Target: Transglutaminase-like superfamily protein, from Eubacteriales.

Target sequence: MQDIYKIAAAFRSAIEEAIRNGEIRKMASFPMGCCGMASDLLQRYLFEQDVFTWYMSGRYGYGVNGESHAWLETMDGTVVDITGDQYKYKKLRFTEPVYVGLRTNGFHDKFELDEPKAYSREDDPFGGNHEFDLRYEVVMRYMKKCM

Starting binder sequence: MFEKLKKYFPEEDLEKLEKRLKKLKDKKIKKTFEEILEMNYRMLEIMDEDFKEEAIKQWREVVRDFIRKH

Predicted starting complex, target first:
């Protein structure tokens, strides 16, 4: 488990490059609205690198002003978040494009947590795994270029 | 408590962990690690059997590293 920050940073750069080249249109507003999808993709990559993570998600606030966010945590509780800067201009402000550290940082510890999830591929009753697999393969092409 | 963790850890490791947590002066670190233990336990109890072996292996390493550092 070498340099989780370096891995997360490379993965975000790969996503950004793929988006820049028009290869992931659903994520074109990255990091906005992409916290779940980016976390799912990174979870798969880390799993393939023998890094087990929990997919974390939660909500802050209620009603139309509520915020939701998703990120990863390793088995030792280290947060790995590559979309937290989508909150750069929001009241619950966070500016780090790539964060690796404690959850008790005044941002991640404000969310009311949902049930964490382990990596899983096969249980989408709506057939969404095909689209996920395609996006993952695109990102992996750019991972190889950036490394 | 540690009794339910015997399902996933050798008893010797749990005895070492319990001793280190009792001696740990930083109450915030202690509380945080105990919350992580509880979360990992709950999630392992409901996760797909295909992934359990690797998750348990990594969790054991996390615990052993904690014991060494503290």
């Amino acid at each position: 488990m070498q340099d989780i920050y370096k891995i997360a940073a490379a993965f975000r750069s790969a996503i950004e490059e793929a988006i820049r080249n028009g290869e992931i249109r659903k994520m074109a507003s990255f990091p906005m609205g992409c916290c779940g999808m980016a976390s799912d993709l990174l979870q798969r990559y880390l799993f393939e690198q023998d890094v087990f993570t929990w997919y974390m998600s939660g909500r802050y606030g209620y009603g139309v002003n509520g915020e939701s966010h998703a990120w990863l945590e390793t088995m030792d509780g280290t947060v790995v978040d590559i979309t937290g800067d989508q909150y750069k201009y929001k009241k619950l402000r966070f500016t780090e494009p790539v964060y690796v550290g404690l959850r008790t940082n005044g941002f991640h510890d404000k969310f009311e947590l949902d049930e964490p999830k382990a990596y899983s591929r096969e249980d989408d009753p709506f057939g969404g795994n095909h689209e996920f697999d395609l996006r993952y393969e695109v990102v992996m092409r750019y991972m190889k270029k950036c490394m | 408590m540690f009794e339910k963790l015997k399902k996933y850890f050798p008893e010797e490791d749990l005895e070492k962990l319990e001793k280190r947590l009792k001696k740990l002066k930083d109450k915030k670190i202690k509380k945080t690690f105990e919350e992580i233990l509880e979360m990992n336990y709950r999630m392992l109890e409901i996760m797909d059997e295909d992934f359990k072996e690797e998750a348990i292996k990594q969790w054991r390493e996390v615990v052993r590293d904690f014991i060494r550092k503290h």

Every structure and every verdict on binding below is computed, not measured.

## N40M and Q58M

Computationally, the binder carrying N40M and Q58M binds far less favorably than the template, which is the starting design. Asn40, on the binder's helix 3, hydrogen-bonds to the target's Trp54 and to the backbone of its Met75. Gln58, on helix 4, hydrogen-bonds to the backbone of the target's Asp50 and Phe52. The modelled variant settles into no reliable placement, so its new contacts cannot be read. Methionine cannot replace a side-chain amide's hydrogen bonds, which may explain the loss, though the two changes cannot be separated. The template stays unchanged.

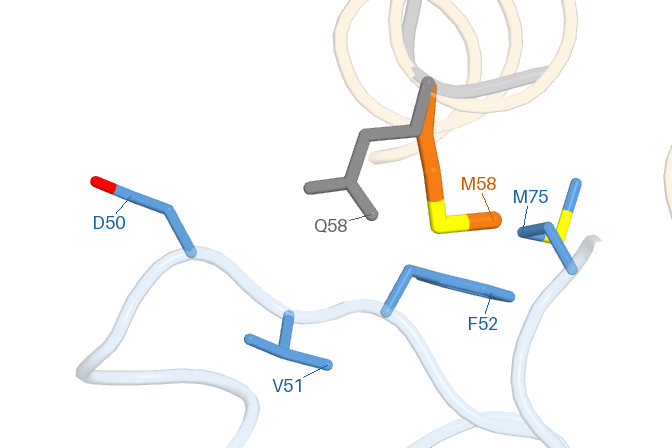
Q58M laid onto the earlier pose, near target residues Asp50, Val51, Phe52 and Met75; old side chain gray, new one orange, target blue. Only one of the repeated predictions is pictured each time, with dashes for its possible hydrogen bonds; the text follows the consensus of the predictions, so the two can differ.

## D50E

According to the prediction, the D50E variant binds the target no differently from the template. Binder residue 50 opens helix 4 and has no steady target contact as either Asp or Glu. Nearby, the binder's Phe51 gains packing on the target's Tyr119 and Ser120, while Met39 loses its packing on Trp54. The substitution keeps the negative charge, which probably accounts for the small effect. It is not carried forward.

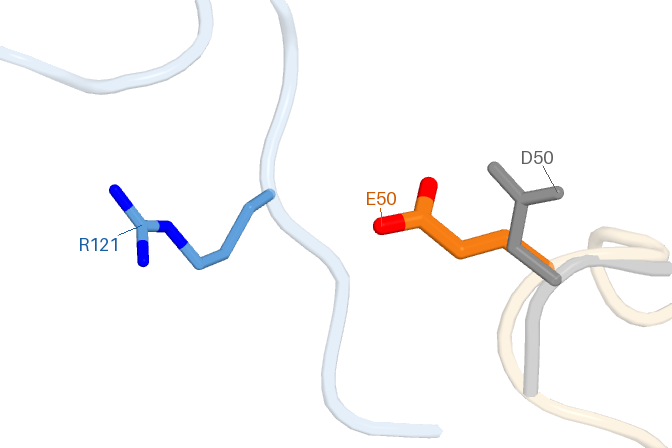
D50E, shown with the target's Arg121.

## N40F and F51D

The variant with N40F and F51D is predicted to show weaker binding than the template. Asn40 again gives up its hydrogen bonds to Trp54 and the Met75 backbone, and Phe51, on helix 4, gives up its packing on the target's Phe47. The model offers no dependable pose, so what Phe40 and Asp51 do instead is unknown. A plausible reason is a mismatch of polarity at both sites, with a hydrophobic ring replacing an amide and a charge replacing a ring. Neither change can be blamed alone, and the template stands.

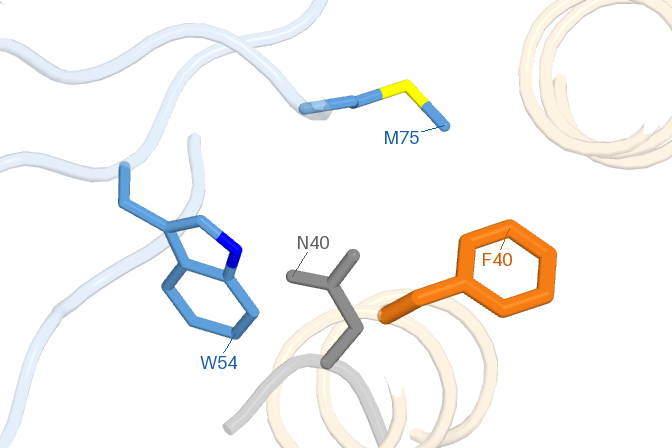
N40F, shown with target residues Trp54 and Met75.

## F51Q

Following F51Q, this binder is predicted to bind the target more tightly. Phe51 packs on the target's Phe47; Gln51 instead hydrogen-bonds through its side chain to the backbone of Tyr119. This is a lone substitution, so the predicted gain belongs to it. The likely reason is that glutamine can form a hydrogen bond that phenylalanine cannot. F51Q enters the template.

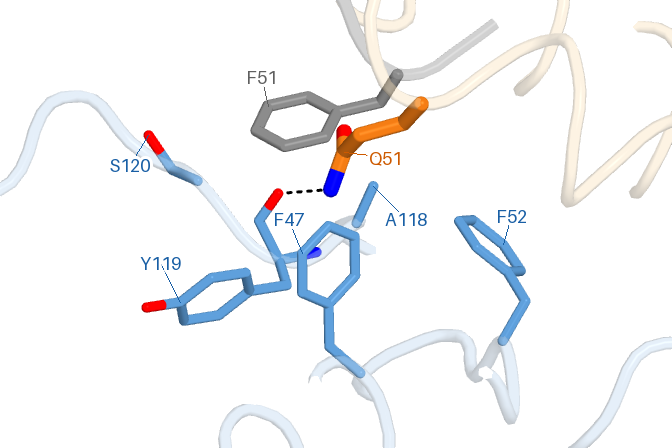
F51Q, shown with target residues Phe47, Phe52, Ala118, Tyr119 and Ser120.

## M39Y and Q58Y

For M39Y and Q58Y together, the predicted call is reduced binding. Met39, on helix 3, packs on the target's Trp54, Met56 and Pro116; Tyr39 keeps only Pro116. Gln58 loses its hydrogen bonds to the backbone of Asp50 and Phe52 along with its packing on Phe52, and Tyr58 rests on Met75 instead. Tyrosine's bulk may fit poorly at one or both sites, but the pair does not show which. The template keeps Met39 and Gln58.

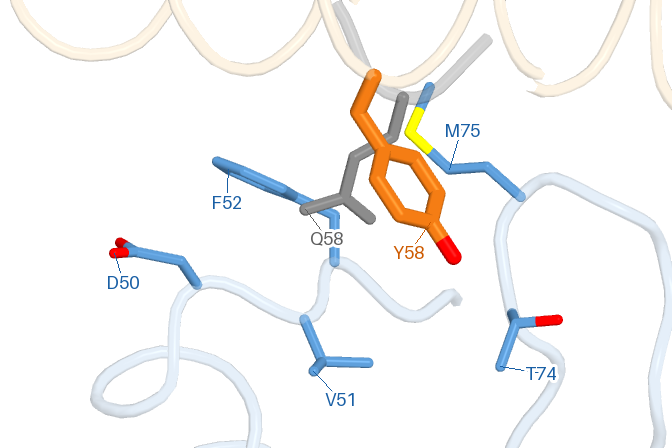
Q58Y, shown with target residues Asp50, Val51, Phe52, Thr74 and Met75.

## E35R and W59F

Relative to the template, the variant with E35R and W59F is predicted to bind better. Glu35, on helix 3, has no steady target contact; Arg35 forms a salt bridge with the target's Glu73, though it also sits near the like-charged Arg103. On helix 4, Phe59 packs on Met75 just as Trp59 did. Elsewhere, the binder's Arg42 gains packing on Trp54, and Met43 trades Pro116 for Phe52 and Thr53, while Asn40 loses its hydrogen bond to Trp54 and Ile36 its packing on Asp76. The new opposite-charge pairing may help, but the gain cannot be assigned to either substitution. Both are carried forward.

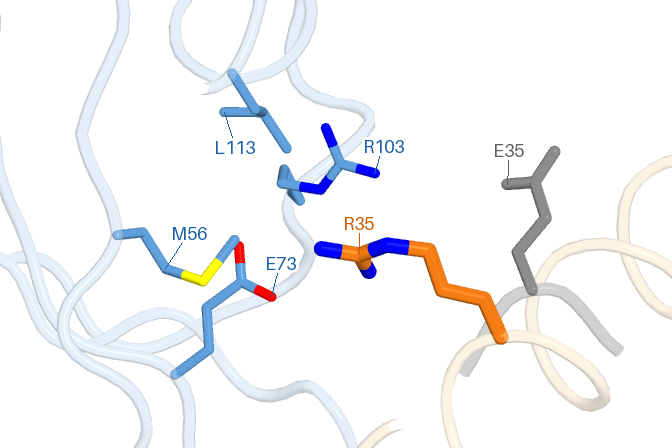
E35R, shown with target residues Met56, Glu73, Arg103 and Leu113.

## Q51K and V62I

Computationally, the binder carrying Q51K and V62I binds favorably compared with the template. Gln51 now packs on the target's Phe47 and Phe52. Lys51 keeps that packing and adds side-chain hydrogen bonds to the backbone of Phe47 and Glu48 and a salt bridge with Asp50, despite lying near Arg121. On helix 4, Ile62 packs on Met75 and Asp76 as Val62 did. The binder's Asp48 also gains packing on Phe47 and a hydrogen bond to Ser120. Lysine's positive charge beside Asp50 is a likely contributor, though the two changes are not tested apart here. Both substitutions join the template.

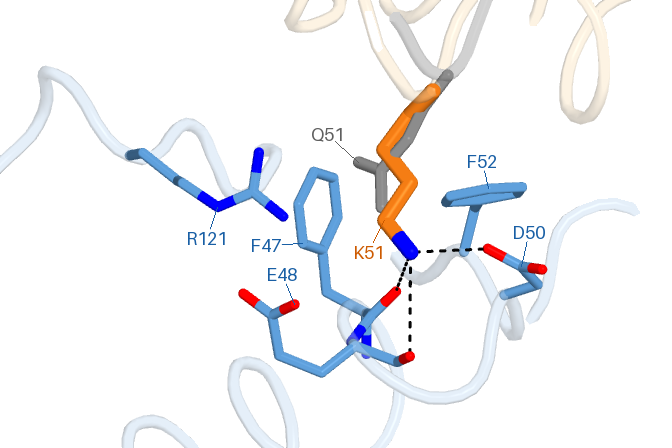
Q51K, shown with target residues Phe47, Glu48, Asp50, Phe52 and Arg121.

## M47F and E54N

According to the prediction, the variant with M47F and E54N binds the target worse than the template. Binder residue 47, in the loop before helix 4, packs on the target's Phe47 and Phe52 as either Met or Phe. On helix 4, Glu54 sits near the like-charged Asp50 of the target; Asn54 hydrogen-bonds to that residue but loses packing on Phe52. The binder's Asp48 loses its packing on Phe47 and its hydrogen bonds to Ser120 and the Arg121 backbone. Perhaps the larger ring at 47 disturbs the loop, but the pair leaves this open. Neither change is kept.

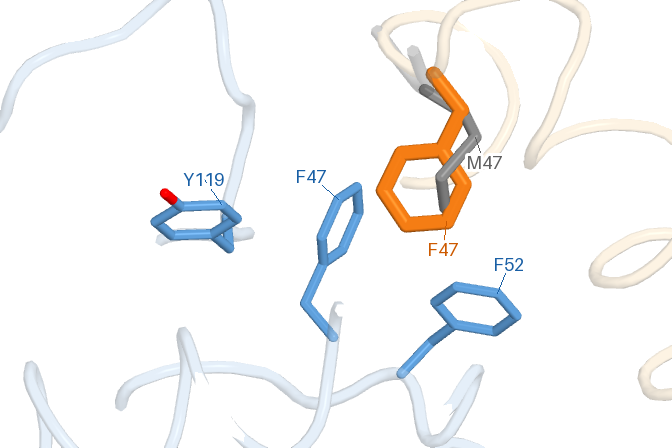
M47F, shown with target residues Phe47, Phe52 and Tyr119.

## M47I

The M47I variant is predicted to show binding on par with the template. Ile47 packs on the target's Phe47 and Phe52, exactly as Met47 does, and the only recorded loss is the hydrogen bond from the binder's Asp48 to Ser120. Both side chains are hydrophobic and similar in size, which probably makes them interchangeable here. The template retains Met47.

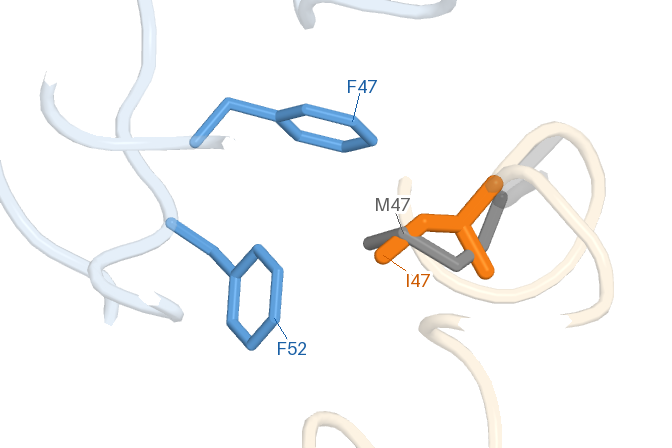
M47I, shown with target residues Phe47 and Phe52.

## K28E and M39R

Following K28E and M39R, this binder is predicted to bind the target as tightly as the template. Residue 28, on helix 3, has no steady target contact before or after. Met39 packs on Trp54 and Pro116; Arg39 packs on Trp54 and Met56 and forms a salt bridge with Glu73. The binder's Met43 gains Ala118, while Arg42 loses Trp54. The new charge pairing may make up for the lost hydrophobic contact. The template is unchanged.

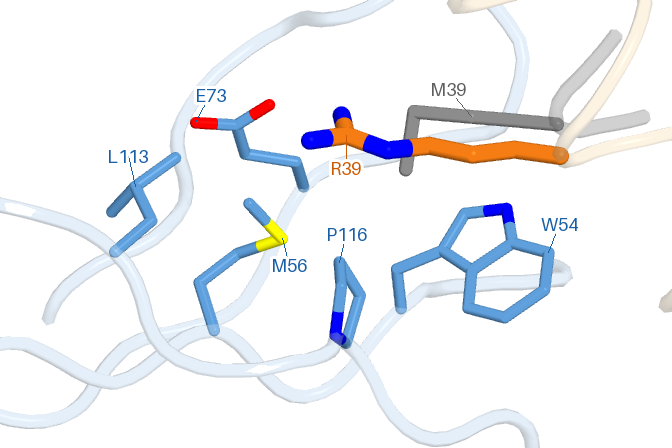
M39R, shown with target residues Trp54, Met56, Glu73, Leu113 and Pro116.

## A55N

For A55N, the predicted call is a large reduction in binding. Ala55, on helix 4, packs on the target's Phe52; Asn55 loses that and makes only marginal contact with Met75. The binder's Met47 and Asp48 both lose their packing on Phe47, and Asp48 its hydrogen bond to Ser120. Gains on helix 3, including a hydrogen bond from Met39's backbone to Trp54, do not compensate. Asparagine is probably too large or too polar for this spot against Phe52. Ala55 stays.

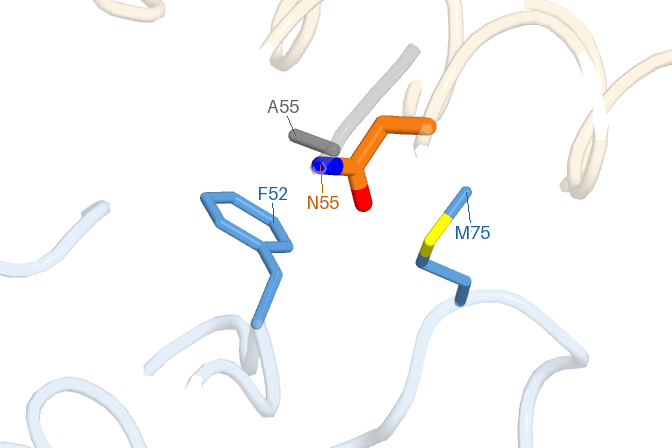
A55N, shown with target residues Phe52 and Met75.

## E54N and Q58R

Relative to the template, the variant with E54N and Q58R is predicted to bind about the same. Asn54 hydrogen-bonds to the target's Asp50 but no longer packs on Phe52. Arg58 gives up Gln58's hydrogen bond to the Asp50 backbone and its packing on Phe52, and instead packs on Met1 and Met75 and forms a salt bridge with Asp76. The new polar and charged contacts may balance those lost. Neither substitution is adopted.

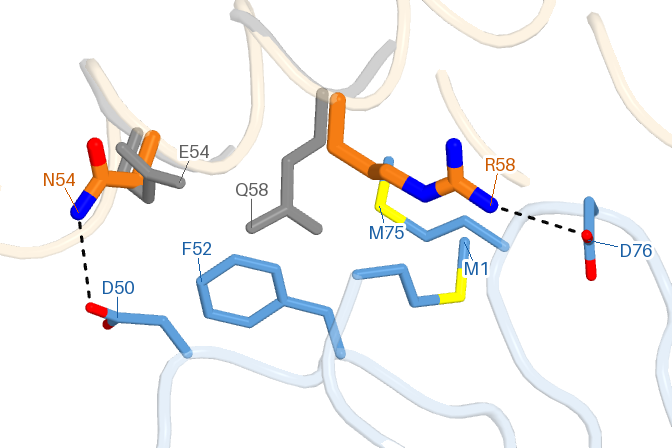
E54N and Q58R, shown with target residues Met1, Asp50, Phe52, Met75 and Asp76.

## M39F and N40I

Computationally, the binder carrying M39F and N40I binds far less favorably than the template. Met39 packs on the target's Trp54 and Pro116, and Asn40 packs on Met75 and hydrogen-bonds to its backbone. The model gives no trustworthy pose for the replacements. Isoleucine's side chain cannot hydrogen-bond, a likely part of the problem, though Phe39 may share in it. The template keeps both original residues.

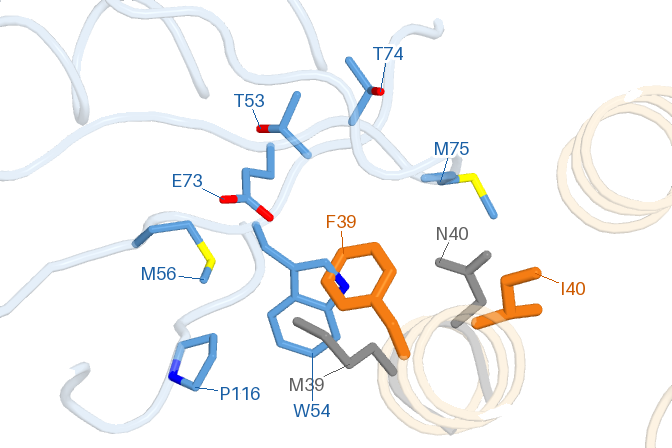
M39F and N40I laid onto the earlier pose, near target residues Thr53, Trp54, Met56, Glu73, Thr74, Met75 and Pro116.

## K51L

According to the prediction, the K51L variant binds the target far worse than the template. Leu51 still packs on the target's Phe47, but loses Phe52, the hydrogen bonds to the backbone of Phe47 and Glu48, and the salt bridge with Asp50. The binder's Asp48 also loses contacts with Phe47 and Ser120 and comes near the like-charged Glu122. Leucine has neither charge nor hydrogen-bonding ability in its side chain, which fits the loss. Lys51 stays.

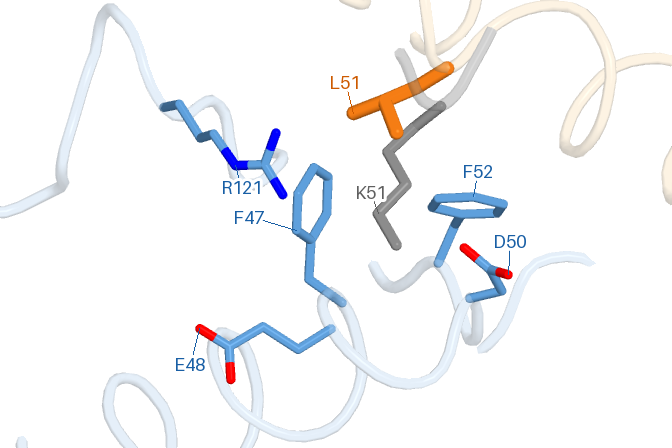
K51L, shown with target residues Phe47, Glu48, Asp50, Phe52 and Arg121.

## D50N

The D50N variant is predicted to show binding on par with the template. The binder's Asp50 now forms a salt bridge with the target's Arg121; Asn50 loses it and only grazes Glu122. Meanwhile, Ile46 gains packing on Ala118, and Asp48 gains a hydrogen bond to the Glu122 backbone, though it also nears that residue's like charge. These gains may offset the lost charge pairing. The template keeps Asp50.

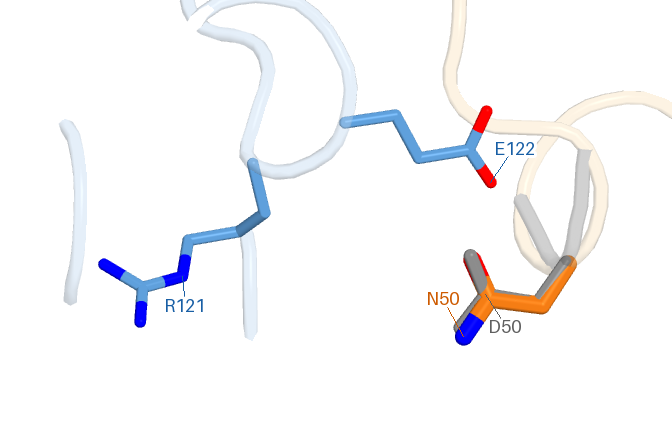
D50N, shown with target residues Arg121 and Glu122.

## M39R and I62V

Following M39R and I62V, this binder is predicted to bind the target as tightly as the template. Arg39 keeps Met39's packing on Trp54 and Pro116 and adds a salt bridge with Glu73. Val62 packs on Met75 and Asp76 just as Ile62 does. Asn40 regains its hydrogen bond to Trp54, while Asp48 loses the one to Ser120. The preserved packing probably explains the even result. Neither change is carried forward.

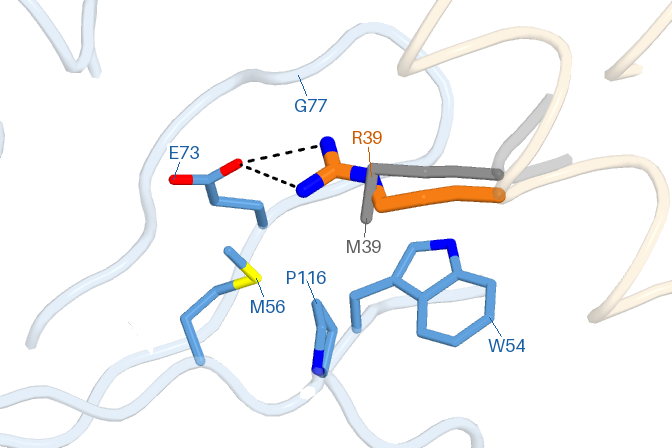
M39R, shown with target residues Trp54, Met56, Glu73, Gly77 and Pro116.

## N40V and M43F

For N40V and M43F together, the predicted call is a large reduction in binding. Asn40 packs on Met75 and hydrogen-bonds to its backbone; Met43, on helix 3, packs on the target's Phe52, Thr53, Trp54 and Met75. No reliable pose emerges for the variant. Valine cannot supply asparagine's hydrogen bond, a probable factor, but the effect of Phe43 is not isolated. The template stands.

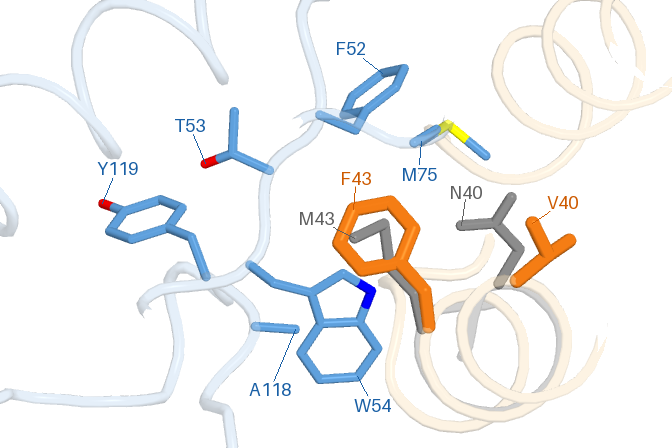
N40V and M43F laid onto the earlier pose, near target residues Phe52, Thr53, Trp54, Met75, Ala118 and Tyr119.

## The final design

The best design overall is the one carrying E35R, F51K (reached through Gln), W59F and V62I. It is predicted to bind far better than the starting design.

Final binder sequence: MFEKLKKYFPEEDLEKLEKRLKKLKDKKIKKTFERILEMNYRMLEIMDEDKKEEAIKQFREIVRDFIRKH

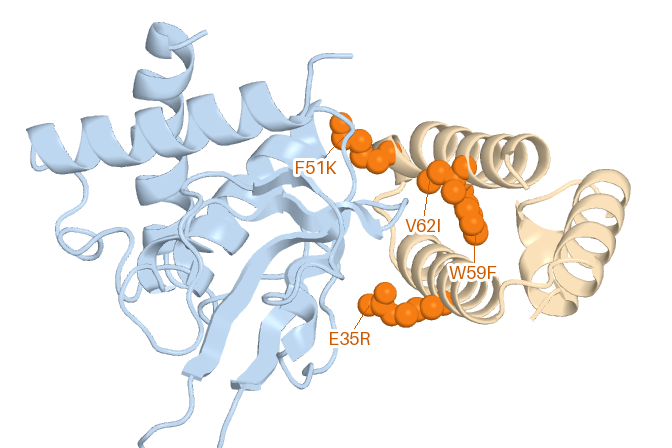
The whole final complex, target pale blue and binder pale orange, with side chains that differ from the start as orange spheres.

## What this target wants from a binder

The predictions favor a lysine at position 51, where it can reach the target's Asp50 and the backbone of Phe47 and Glu48. Glutamine there improves on phenylalanine, and leucine costs a great deal. Position 55 favors a small alanine against Phe52; asparagine is strongly disfavored.

Position 40 favors asparagine, which bonds to the Met75 backbone. Met, Phe, Ile and Val all appear in losing variants, though always beside a second change. Position 43 supplies a methionine to the hydrophobic patch around Trp54; phenylalanine there is doubtful but never tested alone. Position 47 accepts Met or Ile against Phe47 and Phe52.

Position 39 tolerates Met or Arg, while Tyr and Phe occur only in losing pairs. Position 58 favors a polar Gln, with Arg apparently acceptable alongside E54N; Met and Tyr are suspect. Phe at 59 and Ile or Val at 62 suit the surface around Met75. Position 50 is permissive: Asp, Glu and Asn fare alike.

Arg35 came in with a gain shared with W59F, but its salt bridge to Glu73 is absent from the final interface, so its value is uncertain. Arg42, paired with Glu115, and Asp48, paired with Arg121, look useful but were never varied. Above all, the predictions advise against trading the hydrogen-bonding side chains at 40 and 51 for purely hydrophobic ones, with the evidence firmer at 51.